# A nanobody against pyridoxamine 5'-phosphate oxidase

The target is pyridoxamine 5'-phosphate oxidase from Streptomyces regalis, possibly a single domain of it, and the binder is a 115-residue nanobody.

Target sequence: MVELSRVEALDLLGTVQLGRVAFTDQALPAIRPVNHLVVEGDIIVRTHGGSALLGRALLSEVVAYEADEIDPVTRTGWSVLVTGTATRVADAAELARYQGLLTPWIEAEMGQVVRIRPEIVSGYRLVRKSVSGVPSP

Starting nanobody: QVQLVESGGGLVQAGGSLRLSCAASGFPFDLYYMYWYRQAPGKEREWVAAIISRDGSTEYADSVKGRFTISRDNAKNTVYLQMNSLKPEDTAVYYCYVPIAGAYWGQGTQVTVSA

Predicted starting complex, target first:
Amino acid sequence: MVELSRVEALDLLGTVQLGRVAFTDQALPAIRPVNHLVVEGDIIVRTHGGSALLGRALLSEVVAYEADEIDPVTRTGWSVLVTGTATRVADAAELARYQGLLTPWIEAEMGQVVRIRPEIVSGYRLVRKSVSGVPSP
Amino acid sequence: QVQLVESGGGLVQAGGSLRLSCAASGFPFDLYYMYWYRQAPGKEREWVAAIISRDGSTEYADSVKGRFTISRDNAKNTVYLQMNSLKPEDTAVYYCYVPIAGAYWGQGTQVTVSA
């Protein structure tokens, strides 16, 4: 395993659109799959007005964000973990810009944008060392 | 659609300098990190430098620190790589790159450093 620098981790995070946000909801852990972009080094997520993620962002809570791309046959790839403050994007011009960047889907359902500032960034690349092939599922 | 076009490559003697340019279009340039990668023949593509969108913060691979400088001009949607004190080991195809829900690469520009 090779550790990623912050620049490399944010690069890799930006190459995929699917990740998962983790937060505490009423003292219990919660994990939600979400689609994201990396914009100006921040993680940008569209969500709907009733989502638990938006609730955390309205309180400016710290969350974790993870994305990866791992080939299950070769067991090579990467994983990135971000810990940072989630906030709601409230500025109308900023909101409209971010909504326009995300891939097309029904906008009426996903009109809110949450920003996660990467305060702690870590990640690793899985490289082939002495690994024998393991049969795929 | 995202387009990245590199220019400025060529042949240069060791110790010389070269400036690469990358013209970007099809995305809001001022919102994204921009990167340079390079690939020597028979080797994997490797990261060279990165520049953050607005504040201009830069990062470099150890092999080029102190010799290469990345910069950007948001008015022209262009990123630059100033390469000084060039070595034969810097010979490669240099690629401009941006990660926007996928990996977007330019076609590359050849840099050849002769001994």
């Amino acid at each position: 395993m090779v550790e990623l620098s912050r620049v490399e981790a944010l690069d890799l995070l930006g190459t995929v659109q699917l990740g998962r946000v983790a937060f505490t909801d009423q003292a219990l852990p919660a994990i939600r799959p979400v689609n994201h972009l990396v914009v100006e080094g921040d993680i940008i997520v569209r969500t709907h007005g009733g989502s638990a993620l938006l609730g955390r962002a309205l309180l400016s809570e710290v969350v974790a964000y993870e994305a990866d791309e791992i080939d299950p046959v070769t067991r090579t790839g990467w994983s990135v973990l971000v810990t940072g403050t989630a906030t709601r994007v409230a500025d109308a011009a900023e909101l409209a810009r971010y909504q326009g960047l995300l891939t097309p889907w029904i906008e009426a359902e996903m009109g809110q944008v949450v920003r996660i500032r990467p305060e702690i960034v870590s990640g690793y690349r899985l490289v082939r060392k002495s690994v024998s092939g393991v049969p795929s599922p | 659609q995202v387009q990245l076009v590199e220019s400025g490559g060529g042949l240069v003697q060791a110790g010389g300098s070269l400036r690469l340019s990358c013209a970007a279009s099809g995305f809001p340039f001022d919102l994204y990190y921009m990167y340079w990668y390079r690939q020597a023949p028979g080797k994997e593509r490797e990261w060279v430098a990165a520049i953050i969108s607005r504040d201009g913060s830069t990062e470099y691979a150890d092999s080029v620190k102190g010799r290469f400088t990345i910069s950007r001009d948001n008015a022209k949607n262009t990123v630059y790589l100033q390469m000084n004190s060039l070595k034969p080991e810097d010979t490669a195809v240099y690629y401009c790159y941006v990660p926007i829900a996928g990996a977007y690469w330019g076609q590359g520009t050849q840099v050849t450093v002769s001994a």

The site includes a target helix bearing Val7, Leu10, Asp11, Gly14 and Thr15. Beside it lie a strand and loop running from Leu37 to Asp42, and another helix carrying Arg97 and Leu101. Residues are numbered sequentially along each chain, without an antibody numbering scheme.

All structures and changes in binding described here are computed predictions, and none has been confirmed by measurement. Each round mutates the best nanobody so far, called the parent, and compares the variant with it.

## The helical face

Round 1 introduces A103P, with no predicted change in binding from the parent. In the binder's CDR3, Ala103 only grazes the target's Thr15, whereas proline rests against it, and binder Gly102 gains a backbone hydrogen bond to target Gly14. These additions bring no evident benefit, and the parent stays.

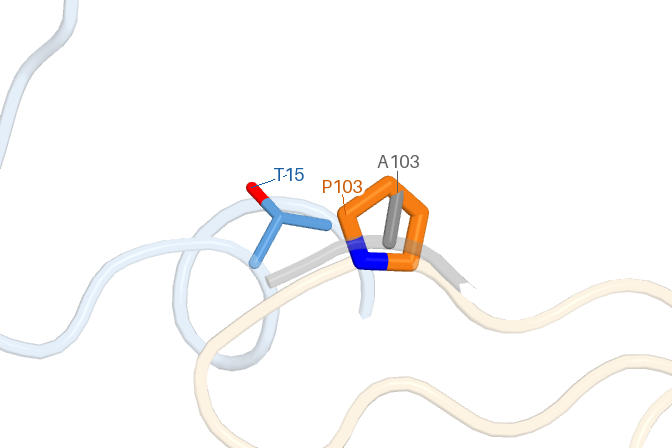
A103P beside the target's Thr15, with the old side chain gray, the new one orange and target residues blue. In every panel, a dashed line is a polar contact in that particular model; the text counts only contacts that most of the models share.

In round 2, the variant carrying Y35Q and I100L is predicted to bind far less tightly than the parent. Binder Tyr35, in CDR1, lies against the target's Val7 and Asp11 and hydrogen-bonds to the Asp11 backbone, while binder Ile100 just brushes target Gly14. The variant cannot be placed reliably on the target and is discarded. Losing the ring is a plausible cause, although the mutations are not separated.

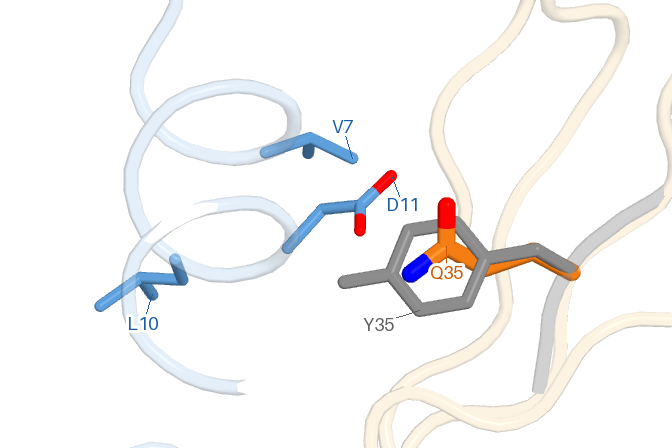
Y35Q near the target's Val7, Leu10 and Asp11, with the variant superimposed on the parent's pose.

If Y35P and S53G are made, as in round 3, predicted binding is much poorer. Again no trustworthy binding arrangement emerges, and the parent stays. Proline lacks tyrosine's reach and hydroxyl, and may distort the binder's strand. Binder Ser53 hardly meets target Glu40, but its replacement could also contribute.

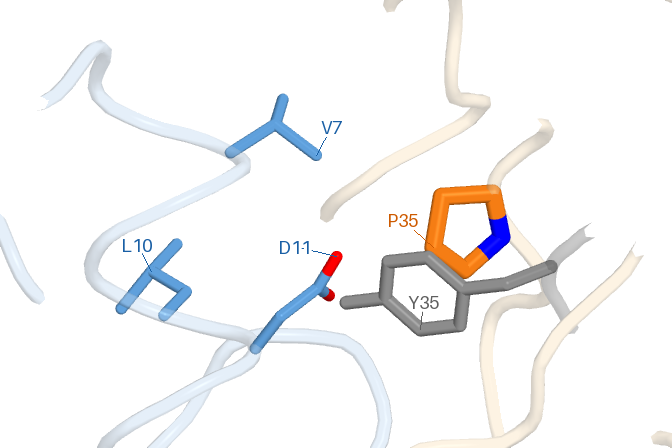
Y35P with the target's Val7, Leu10 and Asp11.

## Between the helix and the Glu40 loop

Round 4 models Y33M, which appears to enhance binding. Tyr33 in the binder's CDR1 sits against the target's Glu40 and Gly41. Methionine keeps Gly41 and trades Glu40 for Leu10, while binder Ala50 comes to touch target Val7. A flexible, nonpolar chain probably fits this hydrophobic edge of the helix better than a rigid ring. The variant becomes the parent.

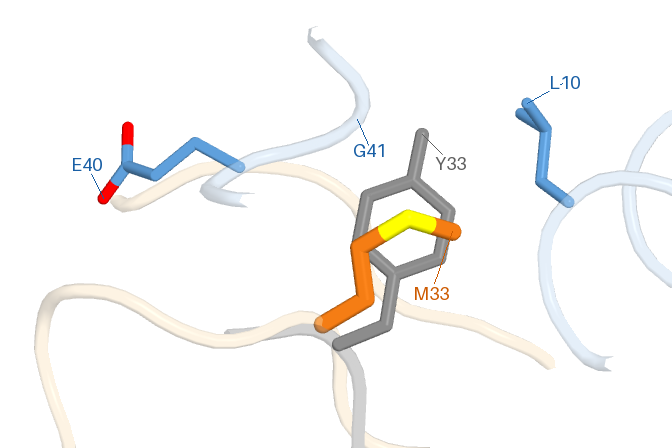
Y33M among the target's Leu10, Glu40 and Gly41.

With M33W in round 5, the predicted verdict is severe impairment. Tryptophan reaches the target's Val7 and Glu40 as well as Leu10 and Gly41, but other interactions disappear: binder Asp30 loses a salt bridge to target Arg97, and binder Tyr35 and Ala50 lose their hydrogen bond and packing, respectively, with target Val7. The bulky ring seems to wedge its neighbors away, so Met33 is retained.

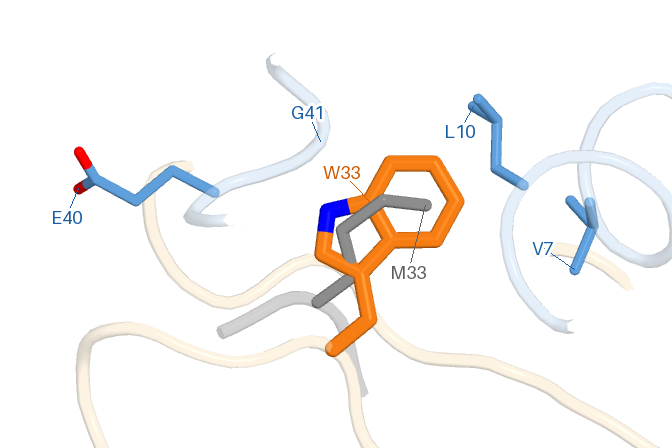
M33W with the target's Val7, Leu10, Glu40 and Gly41.

Round 6 pairs R54E with G102Q, a large predicted regression from the parent. Binder Arg54, in CDR2, only skims target Glu40 in this parent, and glutamate makes no lasting contact, perhaps because like charges repel. Binder Gln102 lacks the backbone hydrogen bond that glycine makes to target Thr15. The nanobody shifts, and its Tyr35 loses the bond to the target's Val7 backbone. Either mutation may be responsible, and neither is kept.

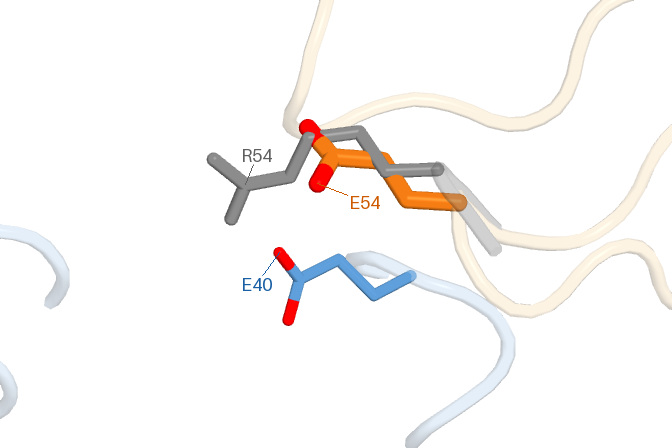
R54E near the target's Glu40.

## CDR3 and the flanking loops

The P99Q variant of round 7 is expected to bind far more weakly than the parent. Binder Pro99 nestles against the target's Asp11 and Gly14, and with glutamine the complex has no dependable geometry. Glycine leaves a shallow patch on the helix that a compact ring can cover, and proline may also hold CDR3 in shape. Pro99 stays.

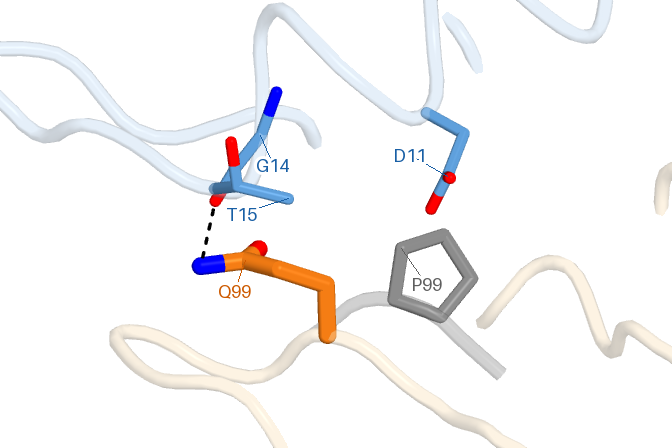
P99Q beside the target's Asp11, Gly14 and Thr15.

When round 8 makes Y32F and A101K, binding is predicted to be better. Binder Phe32 keeps tyrosine's contact with target Val39 and adds target Leu101. Binder Lys101 preserves alanine's backbone hydrogen bond to target Gly14 and its packing on Gln17, then extends across the target's Leu37 to hydrogen-bond with the Leu101 backbone. Binder Ala50 slips off target Val7. Both mutations add plausible interactions, so the credit cannot be divided, and both enter the parent.

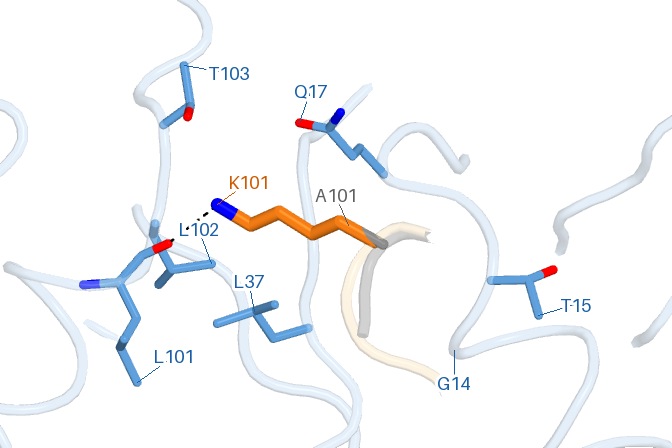
A101K with the target's Gly14, Thr15, Gln17, Leu37 and residues 101 to 103.

The mutation modeled in round 9 is P28Y, and it appears to impair binding. Either residue at this CDR1 position leans on the target's Leu101, so the contacts do not explain the loss. Proline may help set the loop's shape, and it is retained.

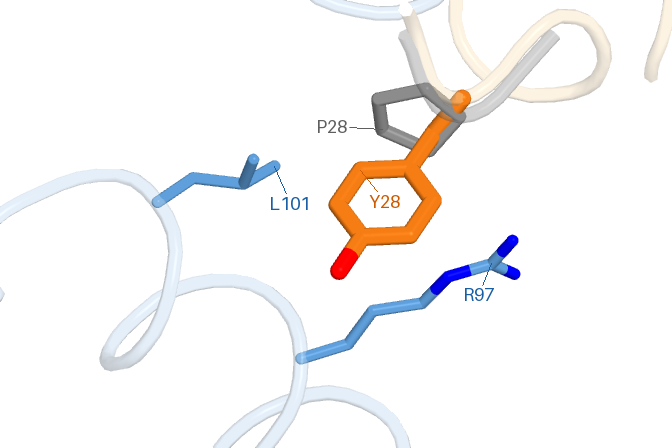
P28Y near the target's Arg97 and Leu101.

For I52V with I100L in round 10, the predicted verdict is no change. Shortening binder Ile52 loosens its contact with target Glu40, while binder Leu100 brushes target Gly14 just as isoleucine does. The parent stays. This tolerance of I100L points toward Y35Q as the likelier culprit in round 2.

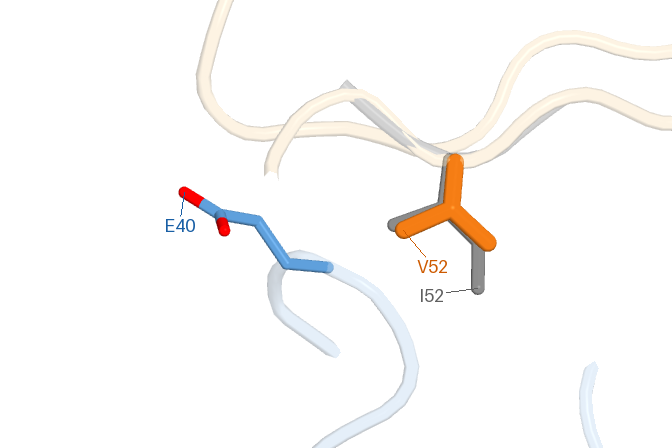
I52V beside the target's Glu40.

Round 11 combines G102K and A103P, giving a predicted improvement on the parent. Binder Pro103 again settles on target Thr15. Binder Lys102 gives up glycine's backbone hydrogen bond to Thr15 and only lightly meets that residue and Gly14, so the contacts offer little explanation. Since A103P alone was neutral in an earlier parent, the lysine or the pairing may matter, perhaps through loop shape or added positive charge near an acidic surface. Both are carried forward.

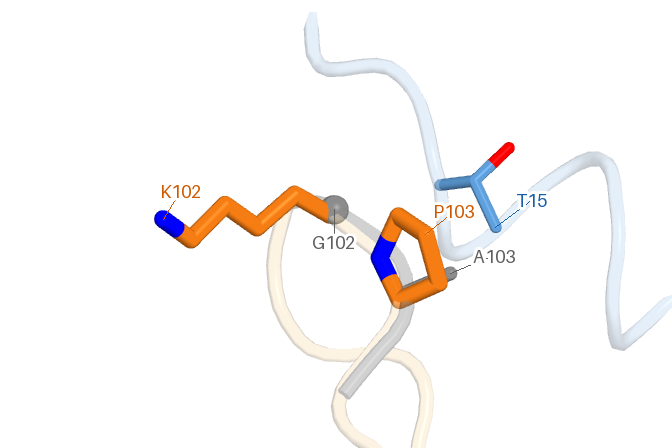
G102K and A103P beside the target's Thr15.

In round 12, the variant with S53K and K101R is predicted to bind less tightly than the parent. Binder position 53 remains marginal to target Glu40. Binder Arg101 keeps the target's Gly14, Gln17 and Leu37 contacts but exchanges the Leu101 hydrogen bond for bonds to Asn35 and the His36 backbone. Binder Phe32 gains target Leu37, while binder Arg54 loses a salt bridge it now makes to target Asp42. The lost interactions may outweigh the new ones, though neither mutation is isolated. Both are dropped.

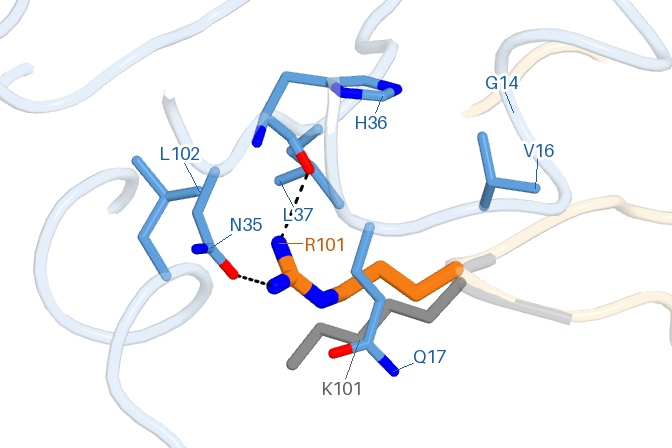
K101R among the target's Gly14, Gln17, Asn35, His36 and Leu37.

## The acidic residues and their surroundings

If R54L is made, as in round 13, binding is expected to be much poorer. In this parent, binder Arg54 lies along target Glu40, hydrogen-bonds to its backbone and pairs with Asp42, despite the nearby positive charge of target Arg117. Leucine retains only the packing on Glu40. The polar interactions thus appear to be what matters, consistent with round 6, and Arg54 stays.

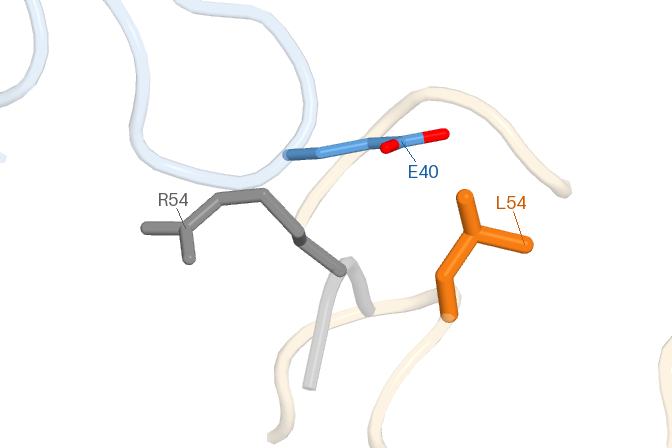
R54L beside the target's Glu40, with the parent superimposed on the variant's pose.

Round 14 models Y97R, which appears to strengthen binding. Binder Tyr97, at the base of CDR3, touches and hydrogen-bonds to the target's Asp11. Arginine keeps the packing and forms a salt bridge, probably a better match for the carboxylate. Binder Met33 and Trp47 also gain contact with the target's Val7 and Glu8, respectively. This variant becomes the parent.

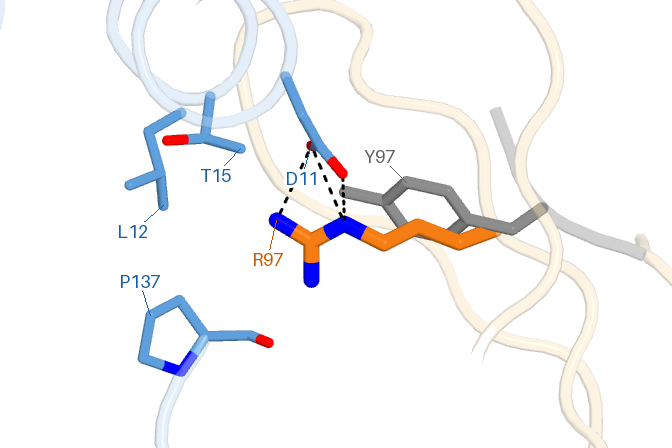
Y97R with the target's Asp11, Leu12 and Thr15.

With L31I and Y35W in round 15, the predicted verdict is impairment. Binder Ile31 keeps leucine's contacts with the target's Val39 and Arg97 and its backbone bond to Glu40, adding packing on Glu40. Binder Trp35 shifts its packing from target Val7 to Leu10 and loses tyrosine's bond to the Asp11 backbone. Binder Pro99 gains target Thr15, but binder Met33 leaves Val7. A poorer fit on the helix is plausible, although L31I may share the blame. Neither is kept.

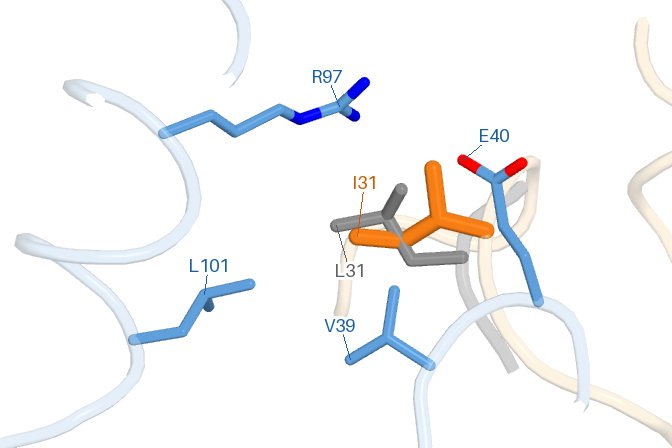
L31I among the target's Val39, Glu40, Arg97 and Leu101.

Round 16 introduces K101V, a predicted regression from the parent. Binder Val101 keeps the backbone bond to target Gly14 and the contact with Gln17, but reaches neither the target's Leu37 nor its Leu101 backbone. This single mutation suggests that lysine's length and terminal amine are useful, and Lys101 stays.

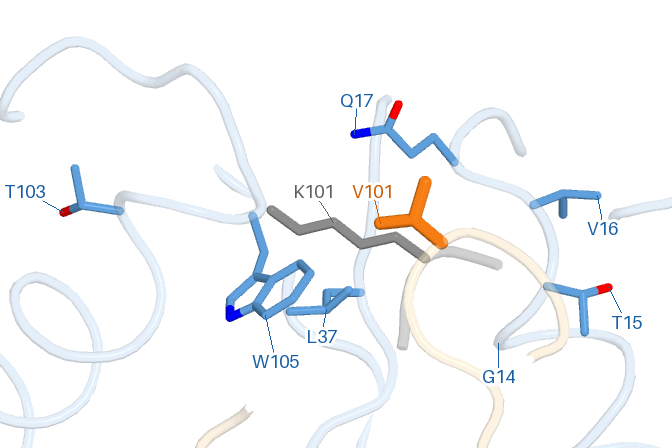
K101V with the target's Gly14, Gln17, Leu37 and neighboring residues.

The E59Q variant of round 17 is predicted to bind about as tightly as the parent. Both side chains at this CDR2 position rest on the target's Val7, a contact that presumably needs no charge. The parent is unchanged.

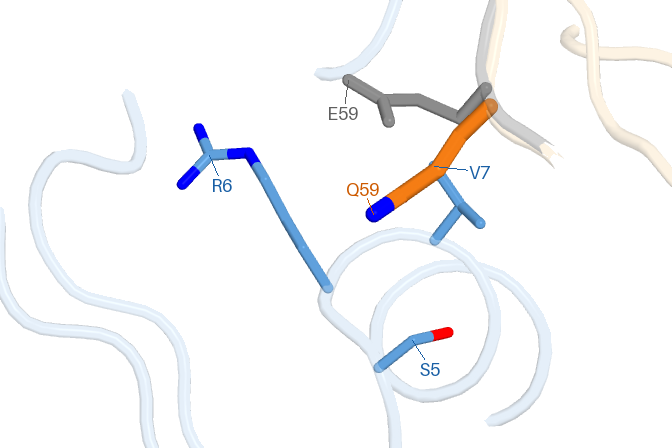
E59Q near the target's Ser5, Arg6 and Val7.

## What the target asks of a binder

The best design is the round 14 variant, carrying Y32F, Y33M, Y97R, A101K, G102K and A103P. It is predicted to bind far better than the starting nanobody, with a confidently modeled interface.

Final nanobody: QVQLVESGGGLVQAGGSLRLSCAASGFPFDLFMMYWYRQAPGKEREWVAAIISRDGSTEYADSVKGRFTISRDNAKNTVYLQMNSLKPEDTAVYYCRVPIKKPYWGQGTQVTVSA

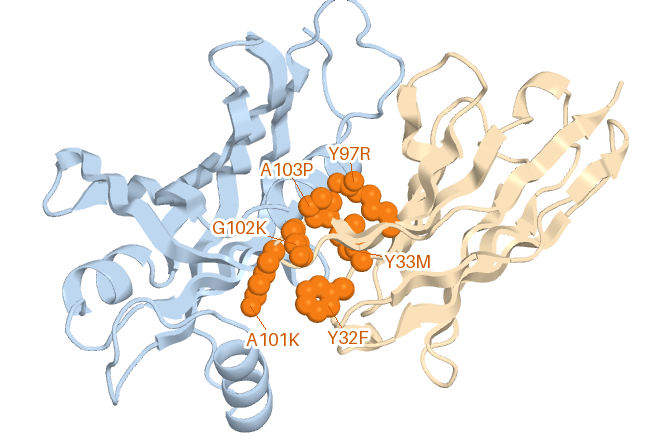
The final complex, with the target pale blue, the binder pale orange and side chains that differ from the start as orange spheres.

The predictions favor a close fit along the target's Val7 to Thr15 helix, with flexible methionine at binder position 33, tyrosine at 35 and compact proline at 99. They favor arginines at binder positions 97 and 54, opposite the target's Asp11 and Asp42, and a lysine at 101 long enough to cross target Leu37 and reach a backbone partner.

At the rim, binder Pro28, Leu31 and Phe32 cover the target's Val39 and Leu101 patch. Binder Phe32, Lys102 and Pro103 have support only in combination, while positions 52, 59 and 100 appear to tolerate conservative changes.

The predictions disfavor large rings at binder positions 28 and 33, a short side chain at 101, and the loss of Arg54, Pro99 or, less certainly, Tyr35. Added contacts alone are a poor guide, because a larger residue can touch more of this target while its neighbors lose their hydrogen bonds and salt bridges.